# Shaping a nanobody against a PHP domain protein

The target is a PHP domain-containing protein from Chloroflexota: MPYLEFHIHTKAGSADSSITVDQLGEAAAAQGTHGLVIAEHFRVWTDWERDGFEARWGVRVYPAVEVTTNRGHIIVIGAEPAEKLPGTVEELLPYASSRGHRTIWAHPFRHYFDSIHGSQRPPFEAGLSPEELAQDPMLARADAIEAVNAICTDRENQLAAAVGALLGKPLTLGSDAHELDHVGAQRMEVLALPADIRELGDLLGELRGAAAGPAR

The starting binder is a nanobody: QVQLVESGGGLVQAGDSLRLACAASGITLSTYAIGWFRQAPGKEREYIARILSSSGATYYADSVKGRYTISRDNAKNTAYLQMNSLKPEDTANYYCAAVRYILTGNTIELLYYWGQGTQVTVSS

Predicted structure:
């Protein structure tokens, strides 16, 4: 069964990443990873970059972008390299839907329990229960919730999984790789490697069973 | 007990059609993604088609695209693979699988059930 890794940043599109494209390709090939969702902060990889990487490393690339918004990070799958994307969740999520793009709300509760937030505005009001957080109308508009992020605490991930389950949303995972030793932190086995972005988007819909757990 | 049973295999001539069936018991097949795979002698198992549980979307490997059609009959708890314009290189043991993705602690894992296979032989 093929392995797919989500949520990776490189020096080619993310200023906070130390991973070169060649380092990523070598690591993914050595680890037996067959597909990578590349979610750069500042751009979407071009068809030439994707094709060159696939030809050199035998690892399929699904170009995406992790958009910084007023309420945290949204991974947008299917956007074109030159496409302008709104910077608020209120505009971005309907826009993405209208274009047939798929969205993952990345690490939604990163720093939720901290007393100190970074330079970002808090995405959610502090002190809410999972049931109260699940009432958020913008969370309901994302196609998927990142329930396991390798840089989040267990508590942050457990909250994301609980809220995503209450919303009935597909649950994803992500390495959120910014350093070479982060690569491969969160991979998933898949039935078949998606041939392109459209098939990847349909795979996200299958991850609803992850939130429900196994049939007995 | 979960069981997937493939049927409909056999010996046919190039250009012929066959319809394979995958009958499920112990699970509700419509809540699973279903894949068809094949394994020719001395080769690794090859993915050939799938139908998704949520959307019902169908996908095919390039080697069978345009010749094979996957479908599902929820009332019979059965999936099908219609195989047209068969070629000698389609000769293989054909397997169905029912699959679901499961969150287990820090990862998402693939839960799957395999059938035992049905042989398809295409003579030239």
């Amino acid at each position: 069964m093929p392995y797919l890794e989500f949520h990776i940043h490189t020096k080619a599109g993310s200023a906070d990443s130390s991973i070169t494209v060649d380092q990523l390709g070598e690591a993914a090939a050595a680890q037996g990873t067959h597909g990578l969702v590349i979610a750069e902060h500042f751009r979407v990889w071009t068809d030439w970059e994707r094709d060159g990487f696939e030809a050199r490393w035998g690892v399929r690339v699904y170009p995406a972008v992790e958009v910084t918004t007023n309420r945290g990070h949204i991974i947008v799958i299917g956007a074109e390299p030159a496409e302008k994307l709104p910077g608020t969740v209120e505009e971005l999520l309907p826009y993405a839907s209208s274009r047939g793009h798929r969205t993952i709300w990345a690490h939604p509760f990163r720093h939720y329990f901290d007393s100190i937030h970074g330079s970002q505005r808090p995405p959610f009001e502090a002190g809410l229960s999972p049931e109260e957080l699940a009432q958020d109308p913008m969370l309901a508009r994302a196609d998927a919730i990142e329930a396991v992020n390798a840089i989040c605490t267990d508590r942050e991930n457990q909250l994301a999984a609980a809220v995503g389950a209450l919303l009935g949303k597909p649950l994803t995972l992500g390495s959120d790789a910014h350093e070479l030793d982060h690569v491969g932190a969160q991979r998933m086995e898949v039935l078949a490697l998606p041939a392109d972005i459209r098939e990847l988007g349909d795979l996200l819909g299958e991850l609803r069973g992850a939130a429900a757990g196994p049939a007995r | 007990q979960v069981q997937l049973v493939e049927s409909g295999g056999g010996l046919v001539q190039a250009g012929d059609s066959l319809r394979l069936a995958c009958a499920a018991s112990g699970i509700t097949l419509s809540t699973y993604a279903i894949g068809w795979f094949r394994q020719a002698p001395g080769k690794e198992r090859e993915y050939i088609a799938r139908i998704l549980s949520s959307s019902g979307a169908t996908y095919y490997a390039d080697s069978v695209k345009g010749r094979y059609t996957i479908s599902r009959d929820n009332a019979k708890n059965t999936a099908y693979l219609q195989m047209n314009s068969l070629k000698p290189e389609d000769t293989a043991n054909y397997y169905c699988a029912a699959v679901r993705y499961i969150l287990t602690g820090n990862t998402i894992e693939l839960l799957y059930y395999w059938g035992q296979g049905t042989q398809v032989t295409v003579s030239s």

Residues are numbered sequentially along each chain, without an antibody numbering scheme. Every structure and binding effect described here comes from a prediction model, and none from a laboratory measurement.

The site has two neighbouring parts. A target helix presents the acidic residues E199, D202 and E206 to the binder's CDR2. Beside it, target loops carrying L171, L173, M188, V190, L191 and L207 form a largely hydrophobic patch that faces CDR3.

In each round, a script makes several substitutions in the parent sequence, meaning the best design so far. Because they arrive together, their individual roles can only be inferred.

## The hydrophobic patch and the acidic helix

Round 1 alters CDR3. Were the binder to take on Y101R, I108F and L110F, the predicted result would be a large loss of binding. Binder Y101 lies against target M188, V190, L203, E206 and L207 and hydrogen bonds to the backbone of L191. Arginine keeps only M188 and L207 from that set, bonding to the backbone of target L171 instead. F108 gains target V148 and L171 but loses A210, while F110 trades M1 and V190 for M188. A flexible, charged chain is probably a poor replacement for a ring in these nonpolar surroundings.

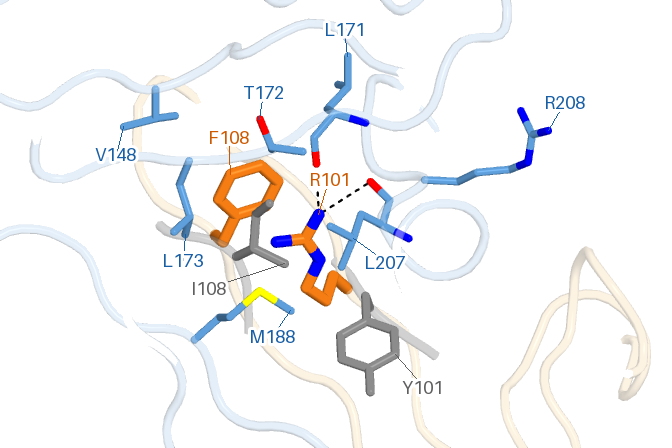
Y101R and I108F near target L171, L173, M188 and L207, with old side chains gray, new ones orange and target residues blue. In every panel, a dashed line is a polar contact in that particular model; the text counts only contacts that most of the models share.

Round 2 moves to CDR2. Swap in L52N and Y59R, and the model expects a much weaker binder. N52 still touches target E206 but loses D202. R59 forms a salt bridge with D202, yet gives up the tyrosine's packing on E199, and binder R50 loses its own salt bridge to E199. Adding positive charge beside an acidic helix evidently does not guarantee a gain.

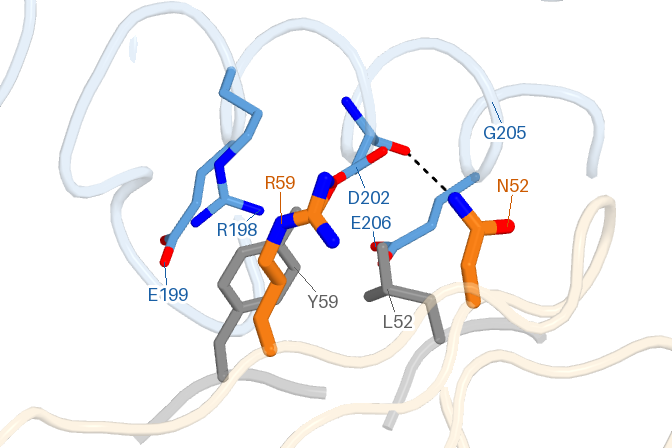
L52N and Y59R near target E199, D202 and E206.

In round 3, when Y32L and Y101M are introduced, predicted binding is greatly weakened. The model cannot place this variant reliably, so there are no new contacts to read. Y32, in CDR1, only grazes target A215, which makes Y101 the likelier cause: methionine is hydrophobic but lacks both the flat ring and the hydroxyl.

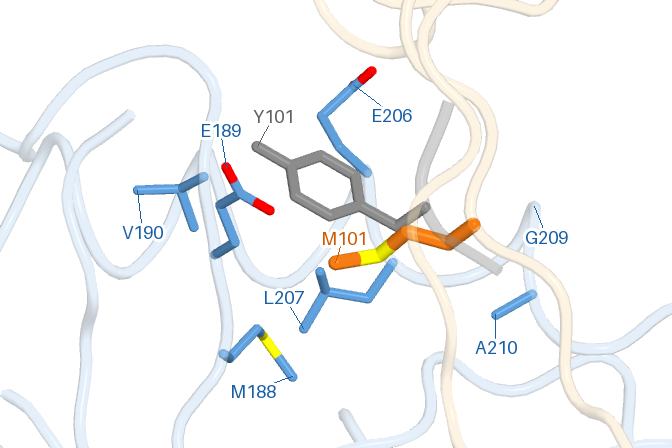
Y101M near target M188, V190, E206 and L207.

For round 4, consider L52F and I108N. Predicted affinity is raised, and this variant becomes the parent sequence. Where the leucine touches target D202 and E206, F52 also covers E199 and L203. Acidic side chains have nonpolar stems, and a ring can plausibly lie across them. N108 leaves target T172, L173 and A210 for M188. Elsewhere, binder L103 gains contact with target L171, and R50 gains a hydrogen bond to the backbone of A192.

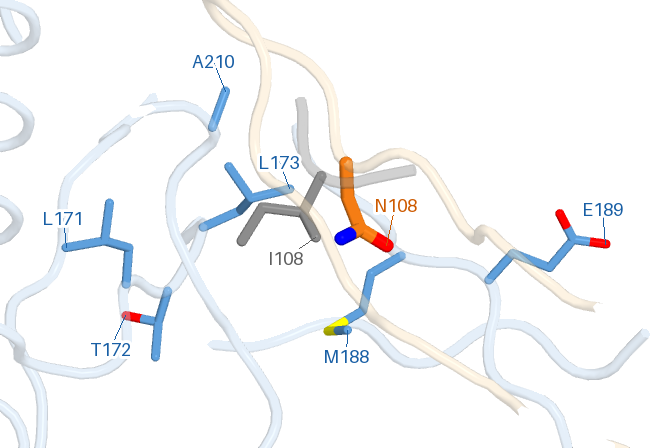
I108N near target T172, L173, M188 and A210.

## Around E206 and the adjoining loops

In round 5, with S53W and Y112W, affinity will probably fall sharply, and the model finds no dependable docking arrangement. In the parent sequence, S53 of CDR2 hydrogen bonds to target E206 through both its backbone and its side chain, while Y112 of CDR3 rests on target M1. Tryptophan at 53 removes the hydroxyl and may crowd the helix, although W112 could also contribute.

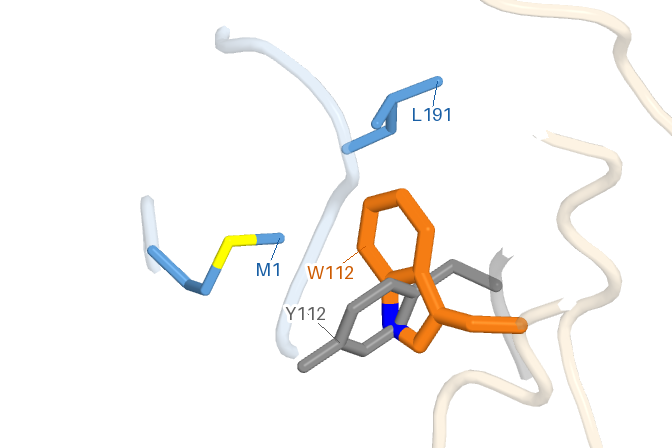
Y112W near target M1 and L191.

The likely effect of round 6's Y32E and Y101W is that binding gets weaker. Despite its size, W101 retains only target M188 and L207, and the tyrosine's hydrogen bonds disappear. Binder L103, N106 and N108 lose contacts too, suggesting that CDR3 shifts. E32 gives up a hydrogen bond to the backbone of target A215 and sits at the fringe of the like-charged E206. Being aromatic does not seem to be enough at position 101.

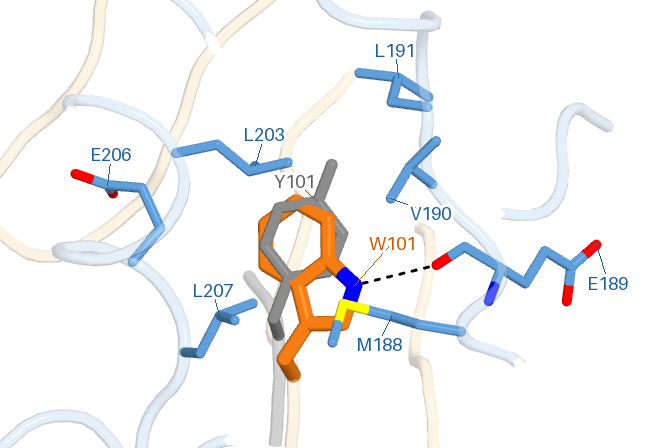
Y101W near target M188, V190, L191, L203 and L207.

Round 7 swaps in F52A, R100L and L103R, and the binder is predicted to end up far weaker, with no trustworthy placement. Each substitution removes something useful-looking. Alanine strips the ring from the helix, leucine cannot repeat R100's side-chain hydrogen bond to the backbone of target A215, and R103 brings charge to a position surrounded by target V148, L171 and L173.

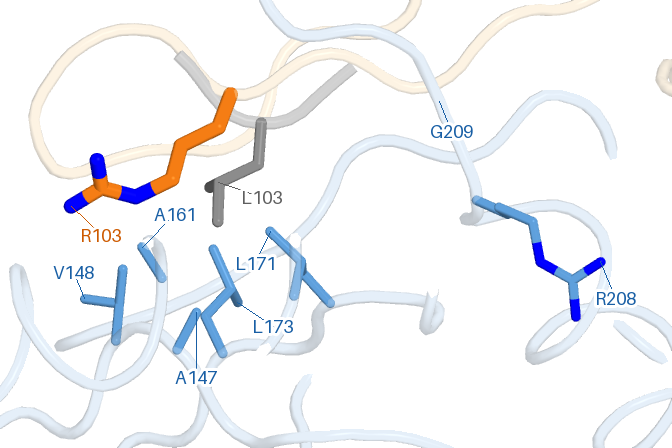
L103R near target V148, L171 and L173.

In round 8, when S53F and Y59F are introduced, modelled binding is severely weakened and the binder's position becomes uncertain. Both substitutions delete a hydroxyl. That of S53 bonds to target E206, and that of Y59 to D202 and the backbone of R198. Phenylalanine can supply none of these bonds, which may leave the carboxylates covered but short of partners.

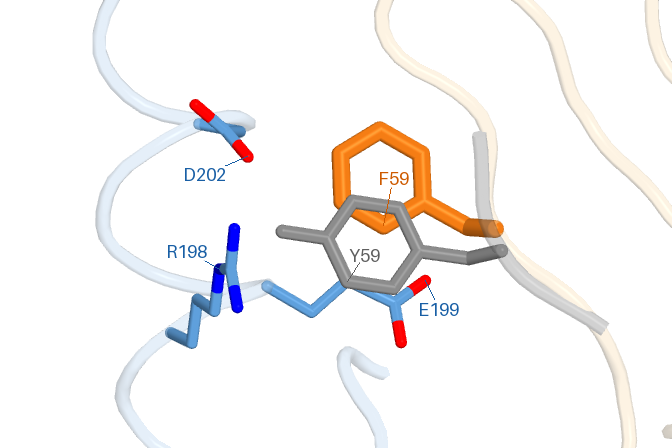
Y59F, laid onto the earlier design's pose, near target R198, E199 and D202.

For round 9, consider Y59F and Y101L. Predicted affinity is lowered greatly, again without a reliable complex. Position 59 loses its hydroxyl, and leucine at 101 probably cannot span the surface from target M188 to E206 as tyrosine does. Y59F recurs here, but since it is never tried alone, its share of the loss is unknown.

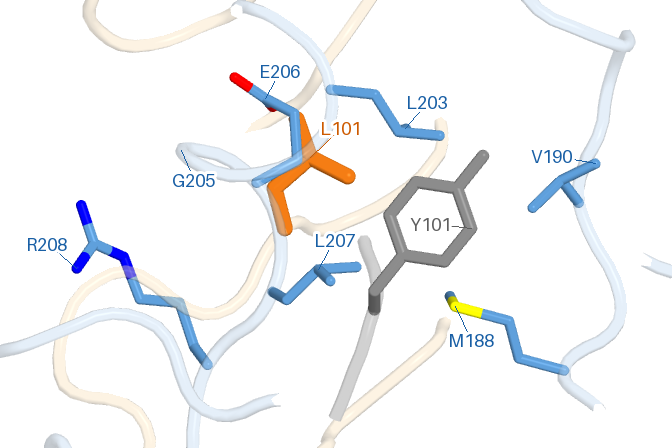
Y101L, laid onto the earlier design's pose, near target M188, V190, L203 and L207.

## The rim of the site and the helix face

In round 10, with S54I and Y112K, affinity will probably increase, and both substitutions join the parent sequence. I54 keeps the serine's backbone hydrogen bond to target E206 and its contact with G205, and adds packing on E206. Glycine has no side chain, so a branched neighbour plausibly finds room there. K112 exchanges contact with target M1 for a salt bridge to E189. These gains appear to outweigh the contacts lost between binder L110 and target M1, and between binder W114 and target L191.

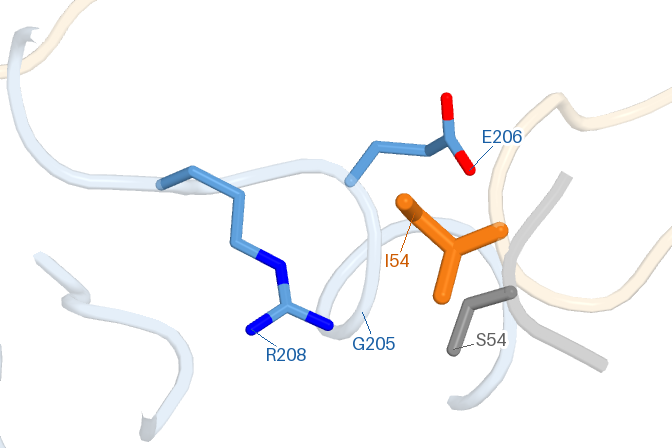
S54I near target G205, E206 and R208.

The likely effect of round 11's F52W and S55P is that binding gets much weaker. W52 touches target L203 and E206 but no longer E199 or D202. Proline removes the hydrogen bond from S55 to D202 and may constrain the CDR2 turn. Binder Y59 also loses its bond to D202, and R50 lets go of target A192, so the disturbance seems to spread along the loop.

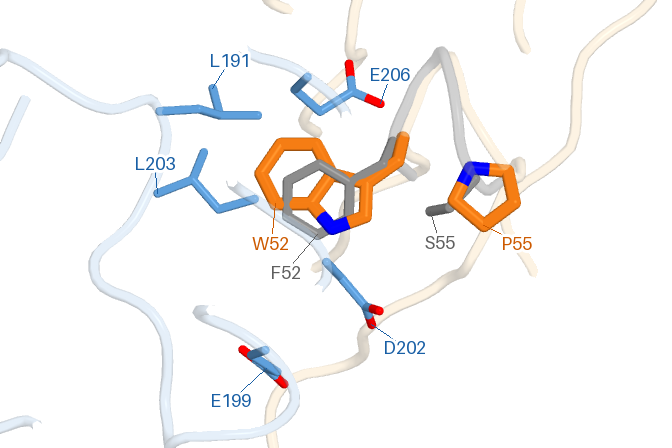
F52W and S55P near target E199, D202, L203 and E206.

Were the binder to take on Y32S and R100T in round 12, the predicted result would be a loss of binding. By now Y32 has no persistent contact, and R100 only brushes target G213 and P214. S32 just reaches target E206, and T100 makes no lasting contact. These small differences do not explain the outcome.

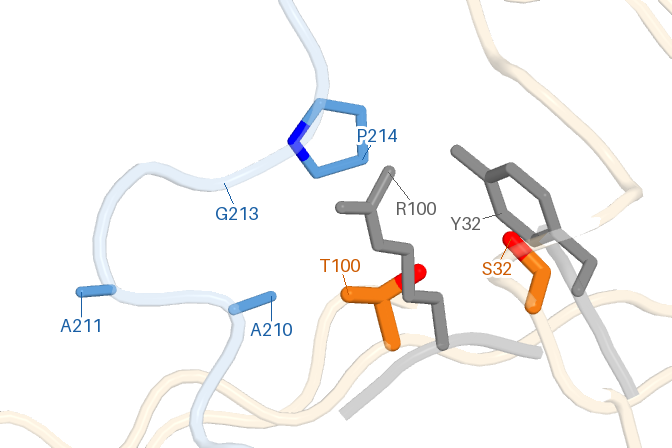
R100T and Y32S near target A210, G213 and P214.

In round 13, when Y59K and I102T are introduced, predicted binding is weakened. K59 keeps contact with target E199 but loses D202, and the bond from binder S55 to D202 goes too. In CDR3, T102 only skims target G209 and A210, whereas the isoleucine packs on A210. As with arginine, positive charge at 59 does not appear to replace the tyrosine's ring and hydroxyl.

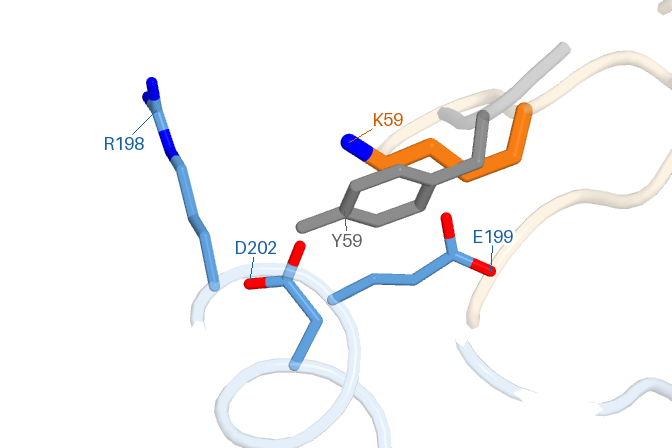
Y59K near target R198, E199 and D202.

## CDR3's outer contacts and the residues facing D202

For round 14, consider S55R, A97Y and G105T. Relative to the parent sequence, computed affinity is lowered. In CDR3, Y97 firms up a marginal contact with target L191, and T105 meets Q158 where the glycine grazes V148 and A161. R55, however, gives up the hydrogen bond to target D202 and approaches the target's own R102. That lost bond and the likely repulsion may outweigh the new packing.

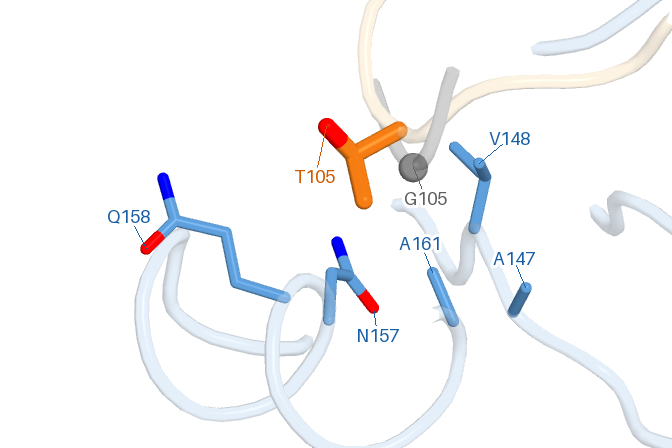
G105T near target V148, Q158 and A161.

In round 15, with G35K and Y59N, affinity will probably drop steeply, and no convincing complex emerges. G35 of CDR1 lies at the edge of target L191, where a long, charged lysine may not fit. Asparagine can form hydrogen bonds, but is probably too short to reproduce Y59's reach to target D202 and its cover of E199.

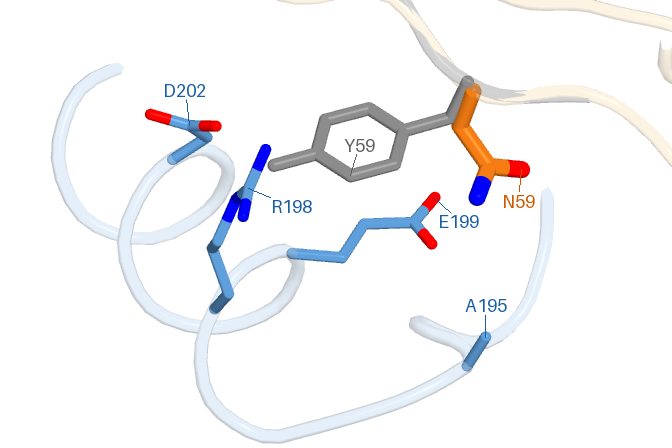
Y59N, laid onto the earlier design's pose, near target R198, E199 and D202.

The likely effect of round 16's T31D, L103F and T107R is that binding gets stronger, and the substitutions are kept. L103 touches target L171 and T172 and makes a backbone hydrogen bond with A210. F103 retains only L171 but extends to A147, V148 and A161, a nonpolar cluster well suited to a ring. Binder N108 also gains a hydrogen bond to the backbone of target L171. Position 31 in CDR1 has no stable contact before or after, and R107 merely grazes target L173, so F103 is the most plausible contributor, though it is not tested alone.

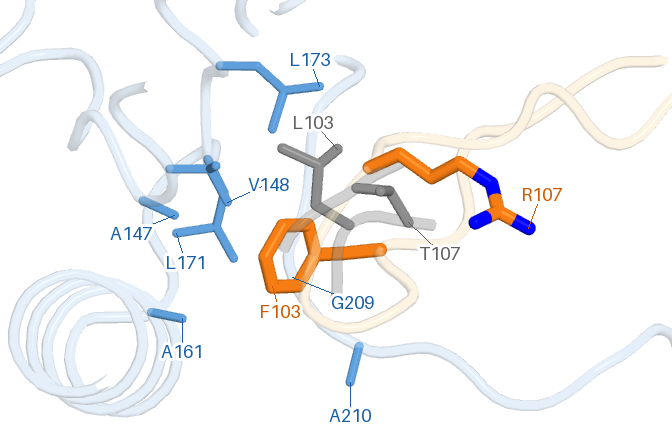
L103F and T107R near target A147, V148, A161, L171 and L173.

## The interface as a whole

The best design overall is the one from round 16: QVQLVESGGGLVQAGDSLRLACAASGITLSDYAIGWFRQAPGKEREYIARIFSISGATYYADSVKGRYTISRDNAKNTAYLQMNSLKPEDTANYYCAAVRYIFTGNRNELLKYWGQGTQVTVSS

It carries T31D, L52F, S54I, L103F, T107R, I108N and Y112K. It is predicted to bind far better than the starting nanobody, and the model is confident in its interface.

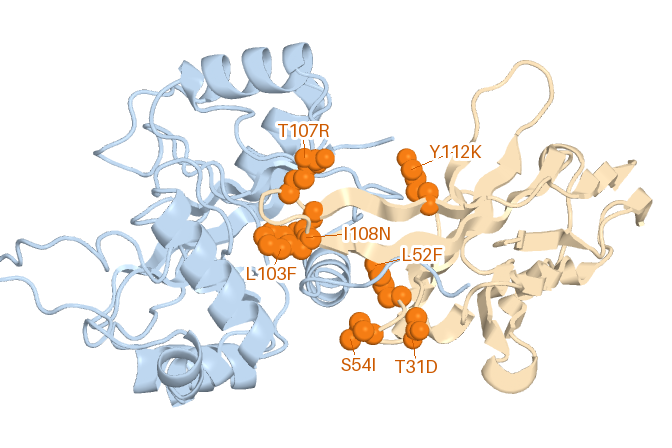
The whole final complex, with the target pale blue, the binder pale orange and side chains that differ from the start as orange spheres.

Along the acidic helix, the predictions favor flat rings combined with well-placed hydrogen bond donors. Binder F52 lies across target E199, D202, L203 and E206. S53 bonds to E206, S55 and Y59 bond to D202, and I54 adds nonpolar bulk beside G205. Positive charge is favored where it has a specific partner, as binder R50 has in target E199 and binder K112 in target E189.

On the hydrophobic side, they favor tyrosine at binder position 101, against target M188, L203 and L207, and phenylalanine at 103, against A147, V148, A161 and L171. A small polar residue at 108 can bond to the target backbone, while binder F37, V99 and W114 enclose target L191.

The predictions argue against replacing Y59 or Y101, putting large rings at 53, giving up the serine at 55, bringing charge to 103, or moving from phenylalanine to alanine or tryptophan at 52. Each of these is seen only alongside other substitutions, so the repeated losses at 59 and 101 are the firmest warnings.